Biochemist: The target is UPF0292 protein AF_0905 from Archaeoglobus fulgidus: MEDYKPFFEAIDELKEKSENGWVVVVEGKKDVRSLRAIGVSGEIVVFTGYASTADTLKDRKVIILTDSDAKGMEIEKGLVEALKTYGKIPDVEIKRKIFSNVRKEISKVEEISAFYEKISGIEL

The starting antibody Fv is: VH: EVQLVQSGAEVKKPGSSVKVSCKASGGTFSDYAISWVRQAPGQGLEWMGRIIPIFGDANYAQKFQGRVTITADESTSTAYMELSSLRSEDTAVYYCARESYYRGTGYYFDYWGQGTLVTVSS VL: NFMLTQPHSVSESPGKTVTISCTRSSGSIADNYVKWYQQRPGSAPTTVIYEDNQRPSGVPDRFSGSIDSSSNSASLTISGLKTEDEADYYCQSYDSSTYHWVFGGGTKLTVL

Predicted starting complex, target first:
Amino acid sequence: MEDYKPFFEAIDELKEKSENGWVVVVEGKKDVRSLRAIGVSGEIVVFTGYASTADTLKDRKVIILTDSDAKGMEIEKGLVEALKTYGKIPDVEIKRKIFSNVRKEISKVEEISAFYEKISGIEL
Amino acid sequence: EVQLVQSGAEVKKPGSSVKVSCKASGGTFSDYAISWVRQAPGQGLEWMGRIIPIFGDANYAQKFQGRVTITADESTSTAYMELSSLRSEDTAVYYCARESYYRGTGYYFDYWGQGTLVTVSS
Amino acid sequence: NFMLTQPHSVSESPGKTVTISCTRSSGSIADNYVKWYQQRPGSAPTTVIYEDNQRPSGVPDRFSGSIDSSSNSASLTISGLKTEDEADYYCQSYDSSTYHWVFGGGTKLTVL
């Protein structure tokens, strides 16, 4: 866990896609605040239900960024299935890249901003 | 207003099956999971399994694996729980419950059906 | 898999405070949110606490929830007890390893 380069690269990829019209789906308002703090500037949508969220996003490019825990994976799986009915394939790999090397330290999207600040030394 | 209305009480013989329905109204059926919970007379709540209608797969507690089947019909907004090979120990009130996720409320059972008494006697 | 253990019964006088414990047998109580349900005789359960310490709309503020990591337990506290609080109370948590819900054994609250 001393090498956080993959984490920062995943955050940069997230920010770039967000700037280029990809919509980020999260579980709650604290997640939105965390992502805004690290510079995610595009549209962020809070999950409100599988069918309702997928209908909102059926014509968009989507990144699913739910928590890296059992509930977050369950929401991701269900939302992927719901979007499939519209012929959409959301990005689920950015979440995997963000959490893969930091899972011992954080598992929730709302924790990202404080962790980013801690390991980067950049005041947010 | 969200409501879950279950089918009526049933009396069954050992070895038979029962199928309980749970009709949802007042919400978007495919947004949520439906769980089934039973309660034997004088006993506590026991989770049996759940279904997320949007992808149709059910998940069952180990105790009921092989005897319970949970299904959903999106067109009628109805979930079903079928329990087979009934025994006297299966006498209980069977509840359906909606597993809500909503921003700021977290995950919990926000609406419950009225319960269906299933009596298994010879 | 883990179990949630509650006392079988508790009793207390009107106006007093009662605390109902919910102890997790393995893994950390803090790994998943704890919910509390109230069930009166002949009725379906209703939620009084979710996300460890949050109240749904309409639940009085004399109901509160807490987590104690050192004892690996959650607690439901009811202050200013009223006779209408007499009910069974269940804690509930999620088993992340199996994607299953787990209920505590339930606690009968008697208000004397």
């Amino acid at each position: 866990m001393e090498d956080y380069k993959p984490f920062f690269e995943a955050i940069d990829e997230l920010k770039e896609k967000s700037e280029n019209g990809w919509v980020v789906v999260v579980e709650g308002k604290k997640d939105v605040r965390s992502l805004r703090a690290i510079g995610v500037s595009g549209e962020i949508v809070v999950f409100t239900g599988y069918a309702s969220t997928a209908d909102t996003l059926k014509d968009r490019k989507v990144i699913i960024l739910t928590d890296s825990d059992a509930k977050g994976m369950e929401i991701e799986k269900g939302l992927v299935e719901a979007l499939k009915t519209y012929g959409k394939i959301p990005d689920v790999e950015i979440k995997r890249k963000i959490f893969s090397n930091v899972r011992k330290e954080i598992s929730k999207v709302e924790e990202i901003s404080a962790f980013y600040e801690k390991i980067s030394g950049i005041e947010l | 207003e969200v409501q879950l209305v279950q089918s009526g009480a049933e009396v069954k013989k050992p070895g038979s099956s029962v199928k309980v329905s749970c009709k949802a109204s007042g919400g978007t059926f495919s947004d949520y999971a439906i769980s089934w919970v039973r309660q034997a007379p004088g006993q506590g709540l026991e989770w049996m399994g759940r279904i997320i209608p949007i992808f149709g797969d059910a998940n069952y507690a180990q105790k009921f694996q092989g005897r319970v089947t949970i299904t959903a019909d999106e067109s009628t907004s109805t979930a079903y729980m079928e329990l087979s090979s009934l025994r006297s120990e299966d006498t209980a009130v069977y509840y359906c419950a909606r597993e809500s996720y909503y921003r700021g409320t977290g995950y919990y059972f926000d609406y419950w059906g009225q319960g269906t008494l299933v009596t298994v006697s010879s | 898999n883990f179990m949630l253990t509650q006392p079988h019964s508790v009793s207390e006088s009107p106006g007093k405070t009662v605390t109902i414990s919910c102890t997790r047998s393995s893994g950390s109580i803090a790994d998943n949110y704890v919910k509390w349900y109230q069930q009166r005789p002949g009725s379906a359960p209703t939620t009084v606490i979710y996300e460890d310490n949050q109240r749904p709309s309409g639940v009085p503020d004399r109901f509160s929830g807490s987590i104690d990591s050192s004892s690996n337990s959650a607690s439901l506290t009811i202050s200013g007890l009223k006779t209408e609080d007499e009910a069974d109370y269940y804690c509930q948590s999620y088993d992340s390893s199996t994607y299953h819900w787990v209920f505590g054994g339930g606690t009968k609250l008697t208000v004397l």

How does it sit on the target?

Structural biologist: It has no reliable placement. All structures and binding effects here are computed, not measured in a laboratory. Numbering runs sequentially along each chain, and each step builds on the best design so far, the parent.

Biochemist: What does heavy-chain p.Gly104Asp/p.Thr105Ser do?

Structural biologist: Both positions lie in CDR-H3, with no assignable contacts. Predicted affinity is about unchanged, and the placement remains uncertain. The starting design stays the parent.

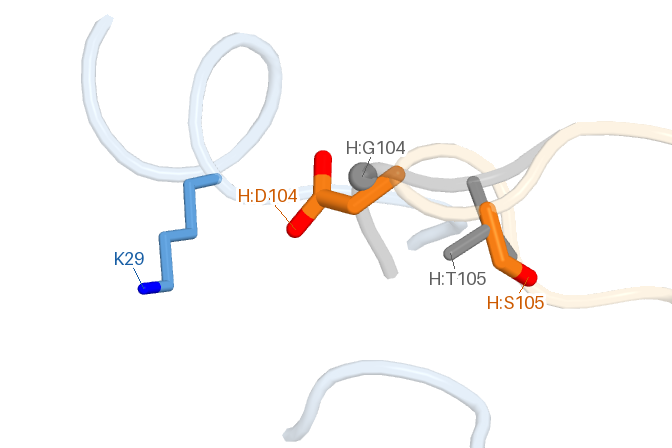
Heavy-chain p.Gly104Asp/p.Thr105Ser near target Lys29, with old side chains gray, new ones orange and target residues blue. Each close-up shows one of several predicted models, with close polar atoms joined by dashes; the text follows the consensus of the predictions, so the two can differ.

Biochemist: And heavy-chain p.Arg103Asp/p.Gly104Ser/p.Thr105Arg?

Structural biologist: These CDR-H3 residues have no defined partners either. The variant is a poorer predicted binder and is dropped. It also lacks a dependable pose, so contacts cannot explain the loss.

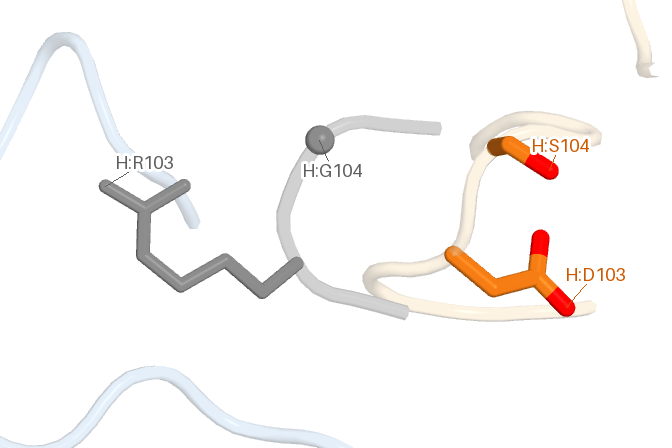
Heavy-chain p.Arg103Asp/p.Gly104Ser, with the old binder overlaid on the new pose.

Biochemist: What about heavy-chain p.Tyr102Val/p.Gly104Glu/p.Thr105Ser?

Structural biologist: Again the loop starts without defined contacts. This step brings a large predicted gain and becomes the parent. The antibody now settles, with heavy-chain Glu104 resting against target Lys29 and hydrogen-bonding to its backbone. Heavy-chain Val102 and Ser105 make no consistent contact. Glutamate may reach where the shorter aspartate could not, but removing the tyrosine could matter too.

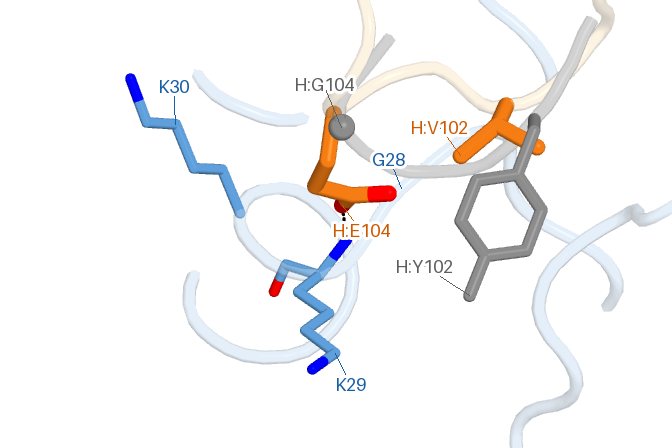
Heavy-chain p.Tyr102Val/p.Gly104Glu beside target Gly28, Lys29 and Lys30.

Biochemist: How does heavy-chain p.Val102Tyr/p.Glu104Pro fare?

Structural biologist: The valine has no regular partner, while the glutamate holds target Lys29. Predicted affinity decreases sharply, so the parent stays. The defined pose disappears. Proline cannot supply glutamate's side-chain hydrogen bond and restricts the loop, though the returning tyrosine may share the blame.

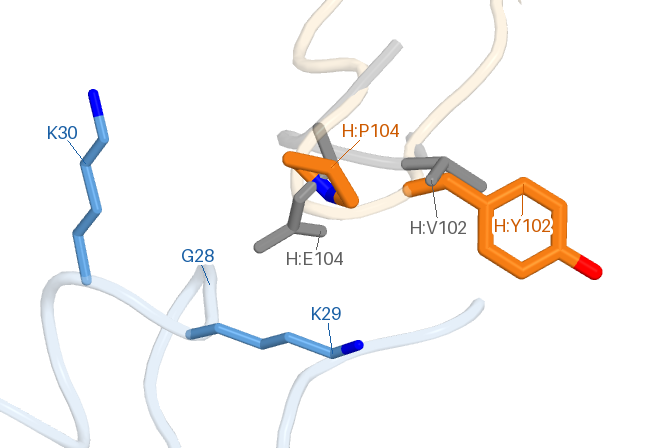
Heavy-chain p.Val102Tyr/p.Glu104Pro with target Gly28, Lys29 and Lys30.

Biochemist: And heavy-chain p.Val102Tyr/p.Arg103Asp?

Structural biologist: Unlike the valine, the arginine is well engaged, lying against target Glu27 and Gly28 and forming salt bridges with target Glu27, Asp31, Asp67 and Glu110. The result is a large predicted loss, and the parent is retained. The placement becomes uncertain even with heavy-chain Glu104 present. That acidic patch plausibly repels aspartate, but the tyrosine's effect cannot be separated.

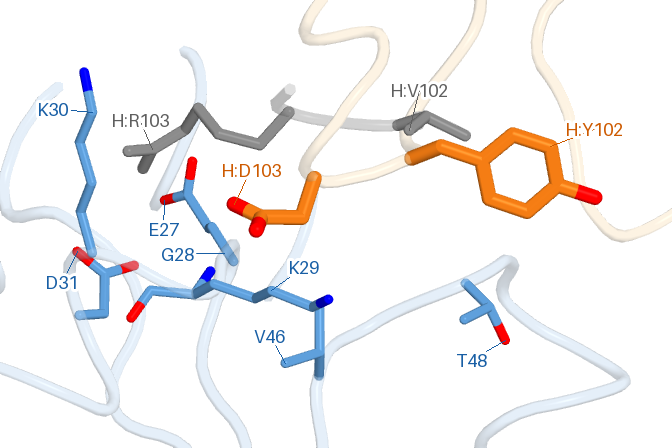
Heavy-chain p.Val102Tyr/p.Arg103Asp near target Glu27 through Asp31, Val46 and Thr48.

Biochemist: What happens with heavy-chain p.Gly27Tyr/p.Asn59Tyr/p.Arg103Ser/p.Tyr107Trp?

Structural biologist: The glycine in CDR-H1 and asparagine in CDR-H2 have no lasting contacts. The arginine has its salt bridges, and the CDR-H3 tyrosine hydrogen-bonds to target Glu27 and leans on target Lys71. The variant outperforms the parent in silico and replaces it.

Heavy-chain Tyr27 stays unengaged, Tyr59 grazes target Glu74 and Lys77, Ser103 brushes target Glu27 through Lys29 and Val46, and Trp107 lies against target Lys71. Elsewhere, heavy-chain Tyr32 and Glu104 gain hydrogen bonds to the backbone of target Thr48 and Lys30, respectively, and heavy-chain Tyr101 meets target Glu27. These may offset the lost salt bridges, but no single mutation can take the credit.

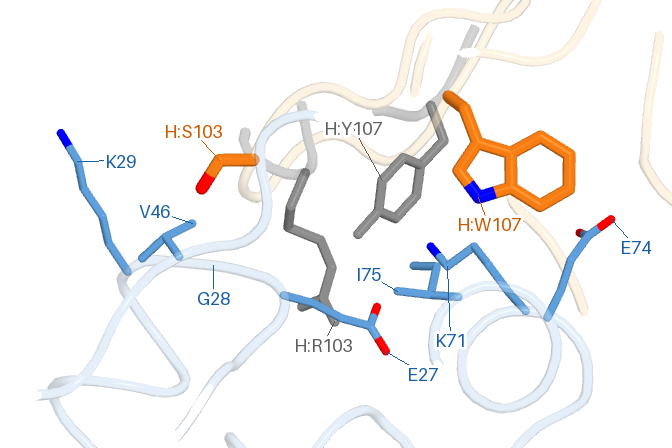
Heavy-chain p.Arg103Ser/p.Tyr107Trp among target Glu27 through Lys29, Val46, Lys71, Glu74 and Ile75.

Biochemist: What about light-chain p.Tyr94His/p.Tyr99Leu?

Structural biologist: Both CDR-L3 tyrosines skim target Glu74, and light-chain Tyr99 also grazes target Ala70. The predicted effect is neutral, so neither mutation is kept. The histidine has no regular partner, while the leucine nestles against target Ala70, Lys71 and Glu74. Losses elsewhere may cancel that packing: heavy-chain Trp107 leaves target Lys71, and heavy-chain Asp31 loses a hydrogen bond to the backbone of target Tyr50.

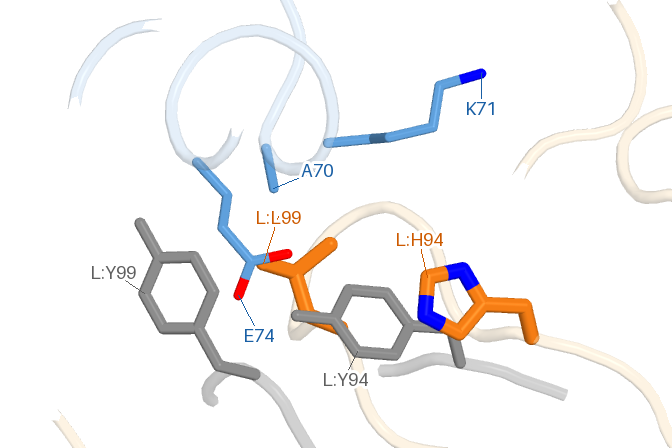
Light-chain p.Tyr94His/p.Tyr99Leu beside target Ala70, Lys71 and Glu74.

Biochemist: And heavy-chain p.Ala33His with light-chain p.Asn32Asp?

Structural biologist: Neither original residue, in CDR-H1 and CDR-L1 respectively, consistently touches the target. The pair underperforms in silico and is discarded. Yet the histidine packs against and hydrogen-bonds to target Tyr50, and the aspartate forms a salt bridge with target Lys71.

The cost may lie elsewhere. Although light-chain Tyr33 gains a hydrogen bond to target Lys30, heavy-chain Glu104 approaches the like-charged target Glu110, and heavy-chain Asp31 and Tyr32 lose hydrogen bonds to the target's Thr48, Tyr50 and Ser52.

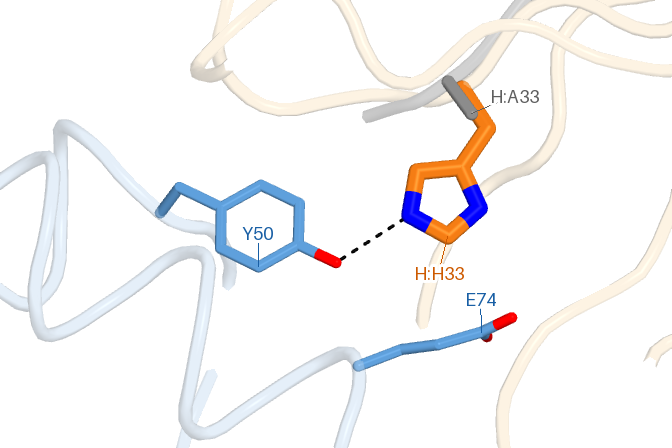
Heavy-chain p.Ala33His with target Tyr50 and Glu74.

Biochemist: What does heavy-chain p.Ala33His/p.Phe55Tyr give?

Structural biologist: The alanine is unengaged, while the CDR-H2 phenylalanine lies along a target helix at Lys77, Gly78 and Glu81. Predicted affinity increases, making this the parent. The histidine again packs against and hydrogen-bonds to target Tyr50. The tyrosine preserves the ring's packing and adds a hydrogen bond to the backbone of target Glu74.

Heavy-chain Tyr59 and light-chain Tyr99 also settle against target Glu74 and Lys71, respectively, while heavy-chain Asp31 trades hydrogen bonds with target Tyr50 and Ser52 for packing against target Ala51. Rings carrying polar groups probably suit this surface, though neither mutation appears alone.

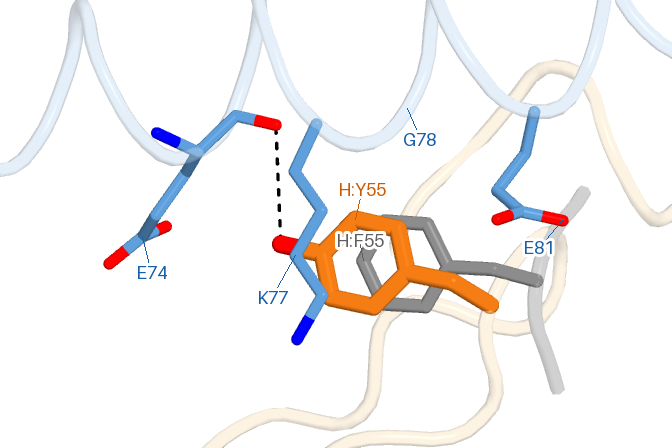
Heavy-chain p.Phe55Tyr against target Glu74, Lys77, Gly78 and Glu81.

Biochemist: How about heavy-chain p.Ser105Arg/p.Gly106Asp?

Structural biologist: Neither CDR-H3 residue has a persistent partner. Predicted affinity holds level, and the parent stands. The arginine forms salt bridges with target Asp31 and Glu110, and its backbone hydrogen-bonds to target Lys71, which the new aspartate grazes. However, the arginine also nears the positive target Lys30, and heavy-chain Glu104 loses its packing against target Lys29, perhaps cancelling the benefit.

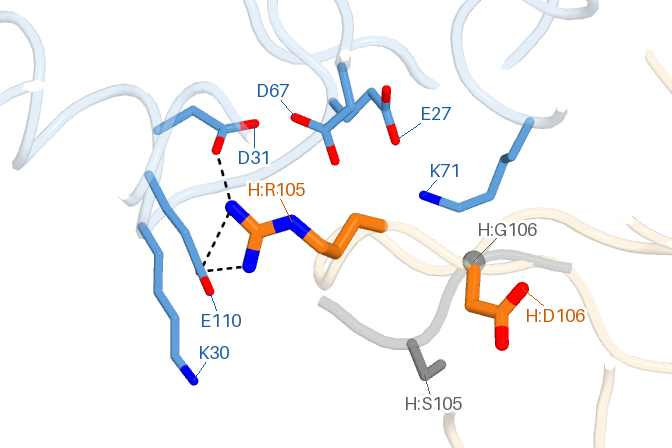
Heavy-chain p.Ser105Arg/p.Gly106Asp near target Glu27, Lys30, Asp31, Asp67, Lys71 and Glu110, with the old binder overlaid on the new pose.

Biochemist: And heavy-chain p.Asp57Glu/p.Ser100Gly/p.Val102Tyr?

Structural biologist: The CDR-H2 aspartate forms a salt bridge with target Lys77, while the CDR-H3 serine and valine lack stable contacts. The predicted effect is negative, so the mutations are dropped. Glutamate keeps the bridge, and the glycine and tyrosine find no partners, but heavy-chain His33 and Ile52 lose their packing against target Tyr50. A longer acid or a reshaped CDR-H3 might shift the fit.

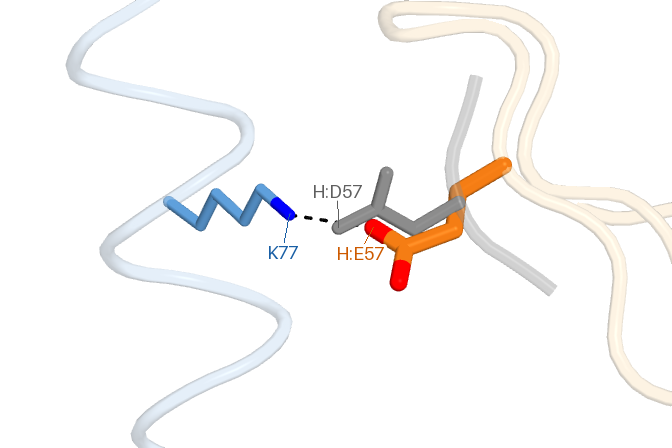
Heavy-chain p.Asp57Glu beside target Lys77.

Biochemist: What comes of heavy-chain p.Ile52Val/p.Tyr59Asn?

Structural biologist: Both CDR-H2 residues rest against target Glu74, and the isoleucine also meets target Tyr50. The variant is a comparable predicted binder and is not adopted. Valine keeps both partners, whereas asparagine only brushes target Glu74, suggesting that these positions tolerate smaller side chains.

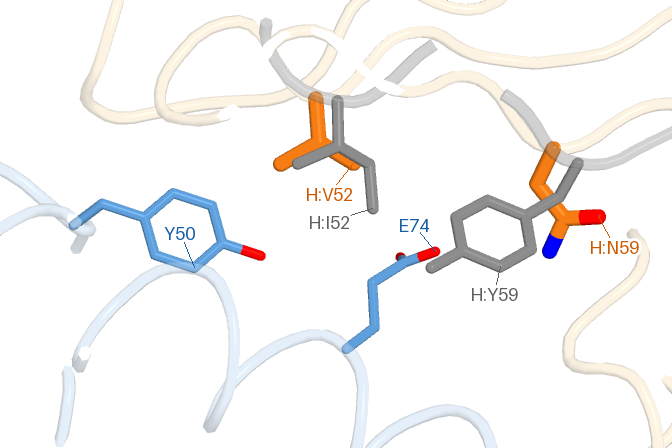
Heavy-chain p.Ile52Val/p.Tyr59Asn with target Tyr50 and Glu74.

Biochemist: What does heavy-chain p.Ser105Arg do alone?

Structural biologist: The serine has no regular contact. There is no clear predicted gain or loss, so the parent remains. This time the arginine finds no lasting partner, suggesting that its earlier salt bridges depend on the surrounding loop.

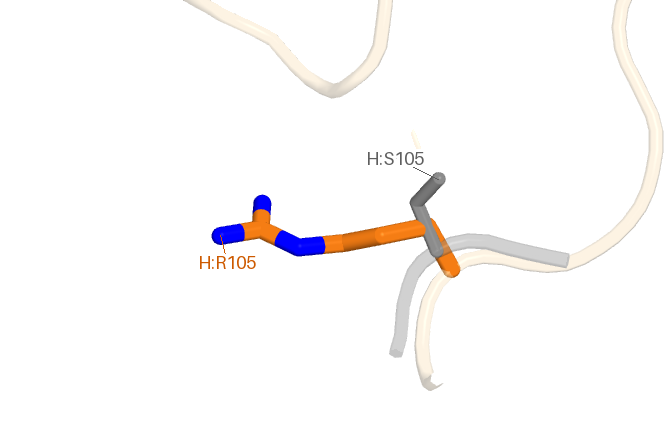
Heavy-chain p.Ser105Arg, with no target residue near enough to draw.

Biochemist: And heavy-chain p.Ser105Arg with light-chain p.Asn32Asp?

Structural biologist: Both original residues are unengaged. The variant roughly matches the parent in silico and is set aside. The arginine just reaches target Lys71, and the aspartate makes no stable contact, so these added charges seem to contribute little.

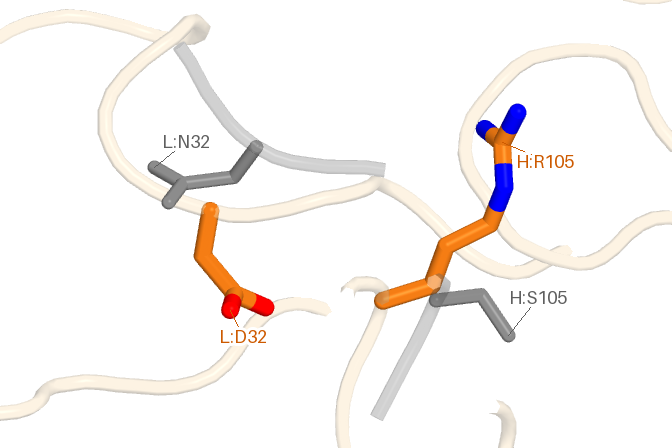
Heavy-chain p.Ser105Arg and light-chain p.Asn32Asp, with no target residue near enough to draw.

Biochemist: Which design comes out best overall?

Structural biologist: The one carrying heavy-chain p.Gly27Tyr/p.Ala33His/p.Phe55Tyr/p.Asn59Tyr/p.Tyr102Val/p.Arg103Ser/p.Gly104Glu/p.Thr105Ser/p.Tyr107Trp, with the light chain unchanged. It is a far better predicted binder than the start and has a confidently modelled interface. Its sequence is: VH: EVQLVQSGAEVKKPGSSVKVSCKASGYTFSDYHISWVRQAPGQGLEWMGRIIPIYGDAYYAQKFQGRVTITADESTSTAYMELSSLRSEDTAVYYCARESYVSESGWYFDYWGQGTLVTVSS VL: NFMLTQPHSVSESPGKTVTISCTRSSGSIADNYVKWYQQRPGSAPTTVIYEDNQRPSGVPDRFSGSIDSSSNSASLTISGLKTEDEADYYCQSYDSSTYHWVFGGGTKLTVL

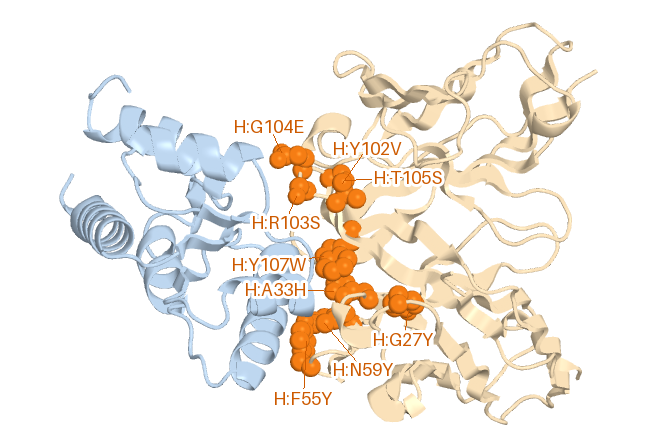
The whole final complex, with the target pale blue, the binder pale orange and side chains that differ from the start as orange spheres.

Biochemist: So what does this target want from a binder?

Structural biologist: The predictions favor a mostly heavy-chain interface combining packing with hydrogen bonds. Around target Tyr50, that means a polar ring at heavy-chain 33, aliphatic side chains at heavy-chain 52 and 54, and aromatic heavy-chain Trp107, with heavy-chain Asp31 bonding to the nearby backbone. Along the helix, they favor heavy-chain Tyr55 and complementary charges, with heavy-chain Arg50 facing target Glu74 and heavy-chain Asp57 facing target Lys77. Heavy-chain Tyr101 and Glu104 reach the backbone of target Glu27 and Lys29, while light-chain Tyr99 covers target Ala70 and Lys71.

On the heavy chain, the predictions argue against tyrosine at 102, aspartate at 103 and proline at 104, although each is judged only alongside other mutations. Extra salt bridges bring no dependable predicted gain when existing contacts are lost or like charges come together.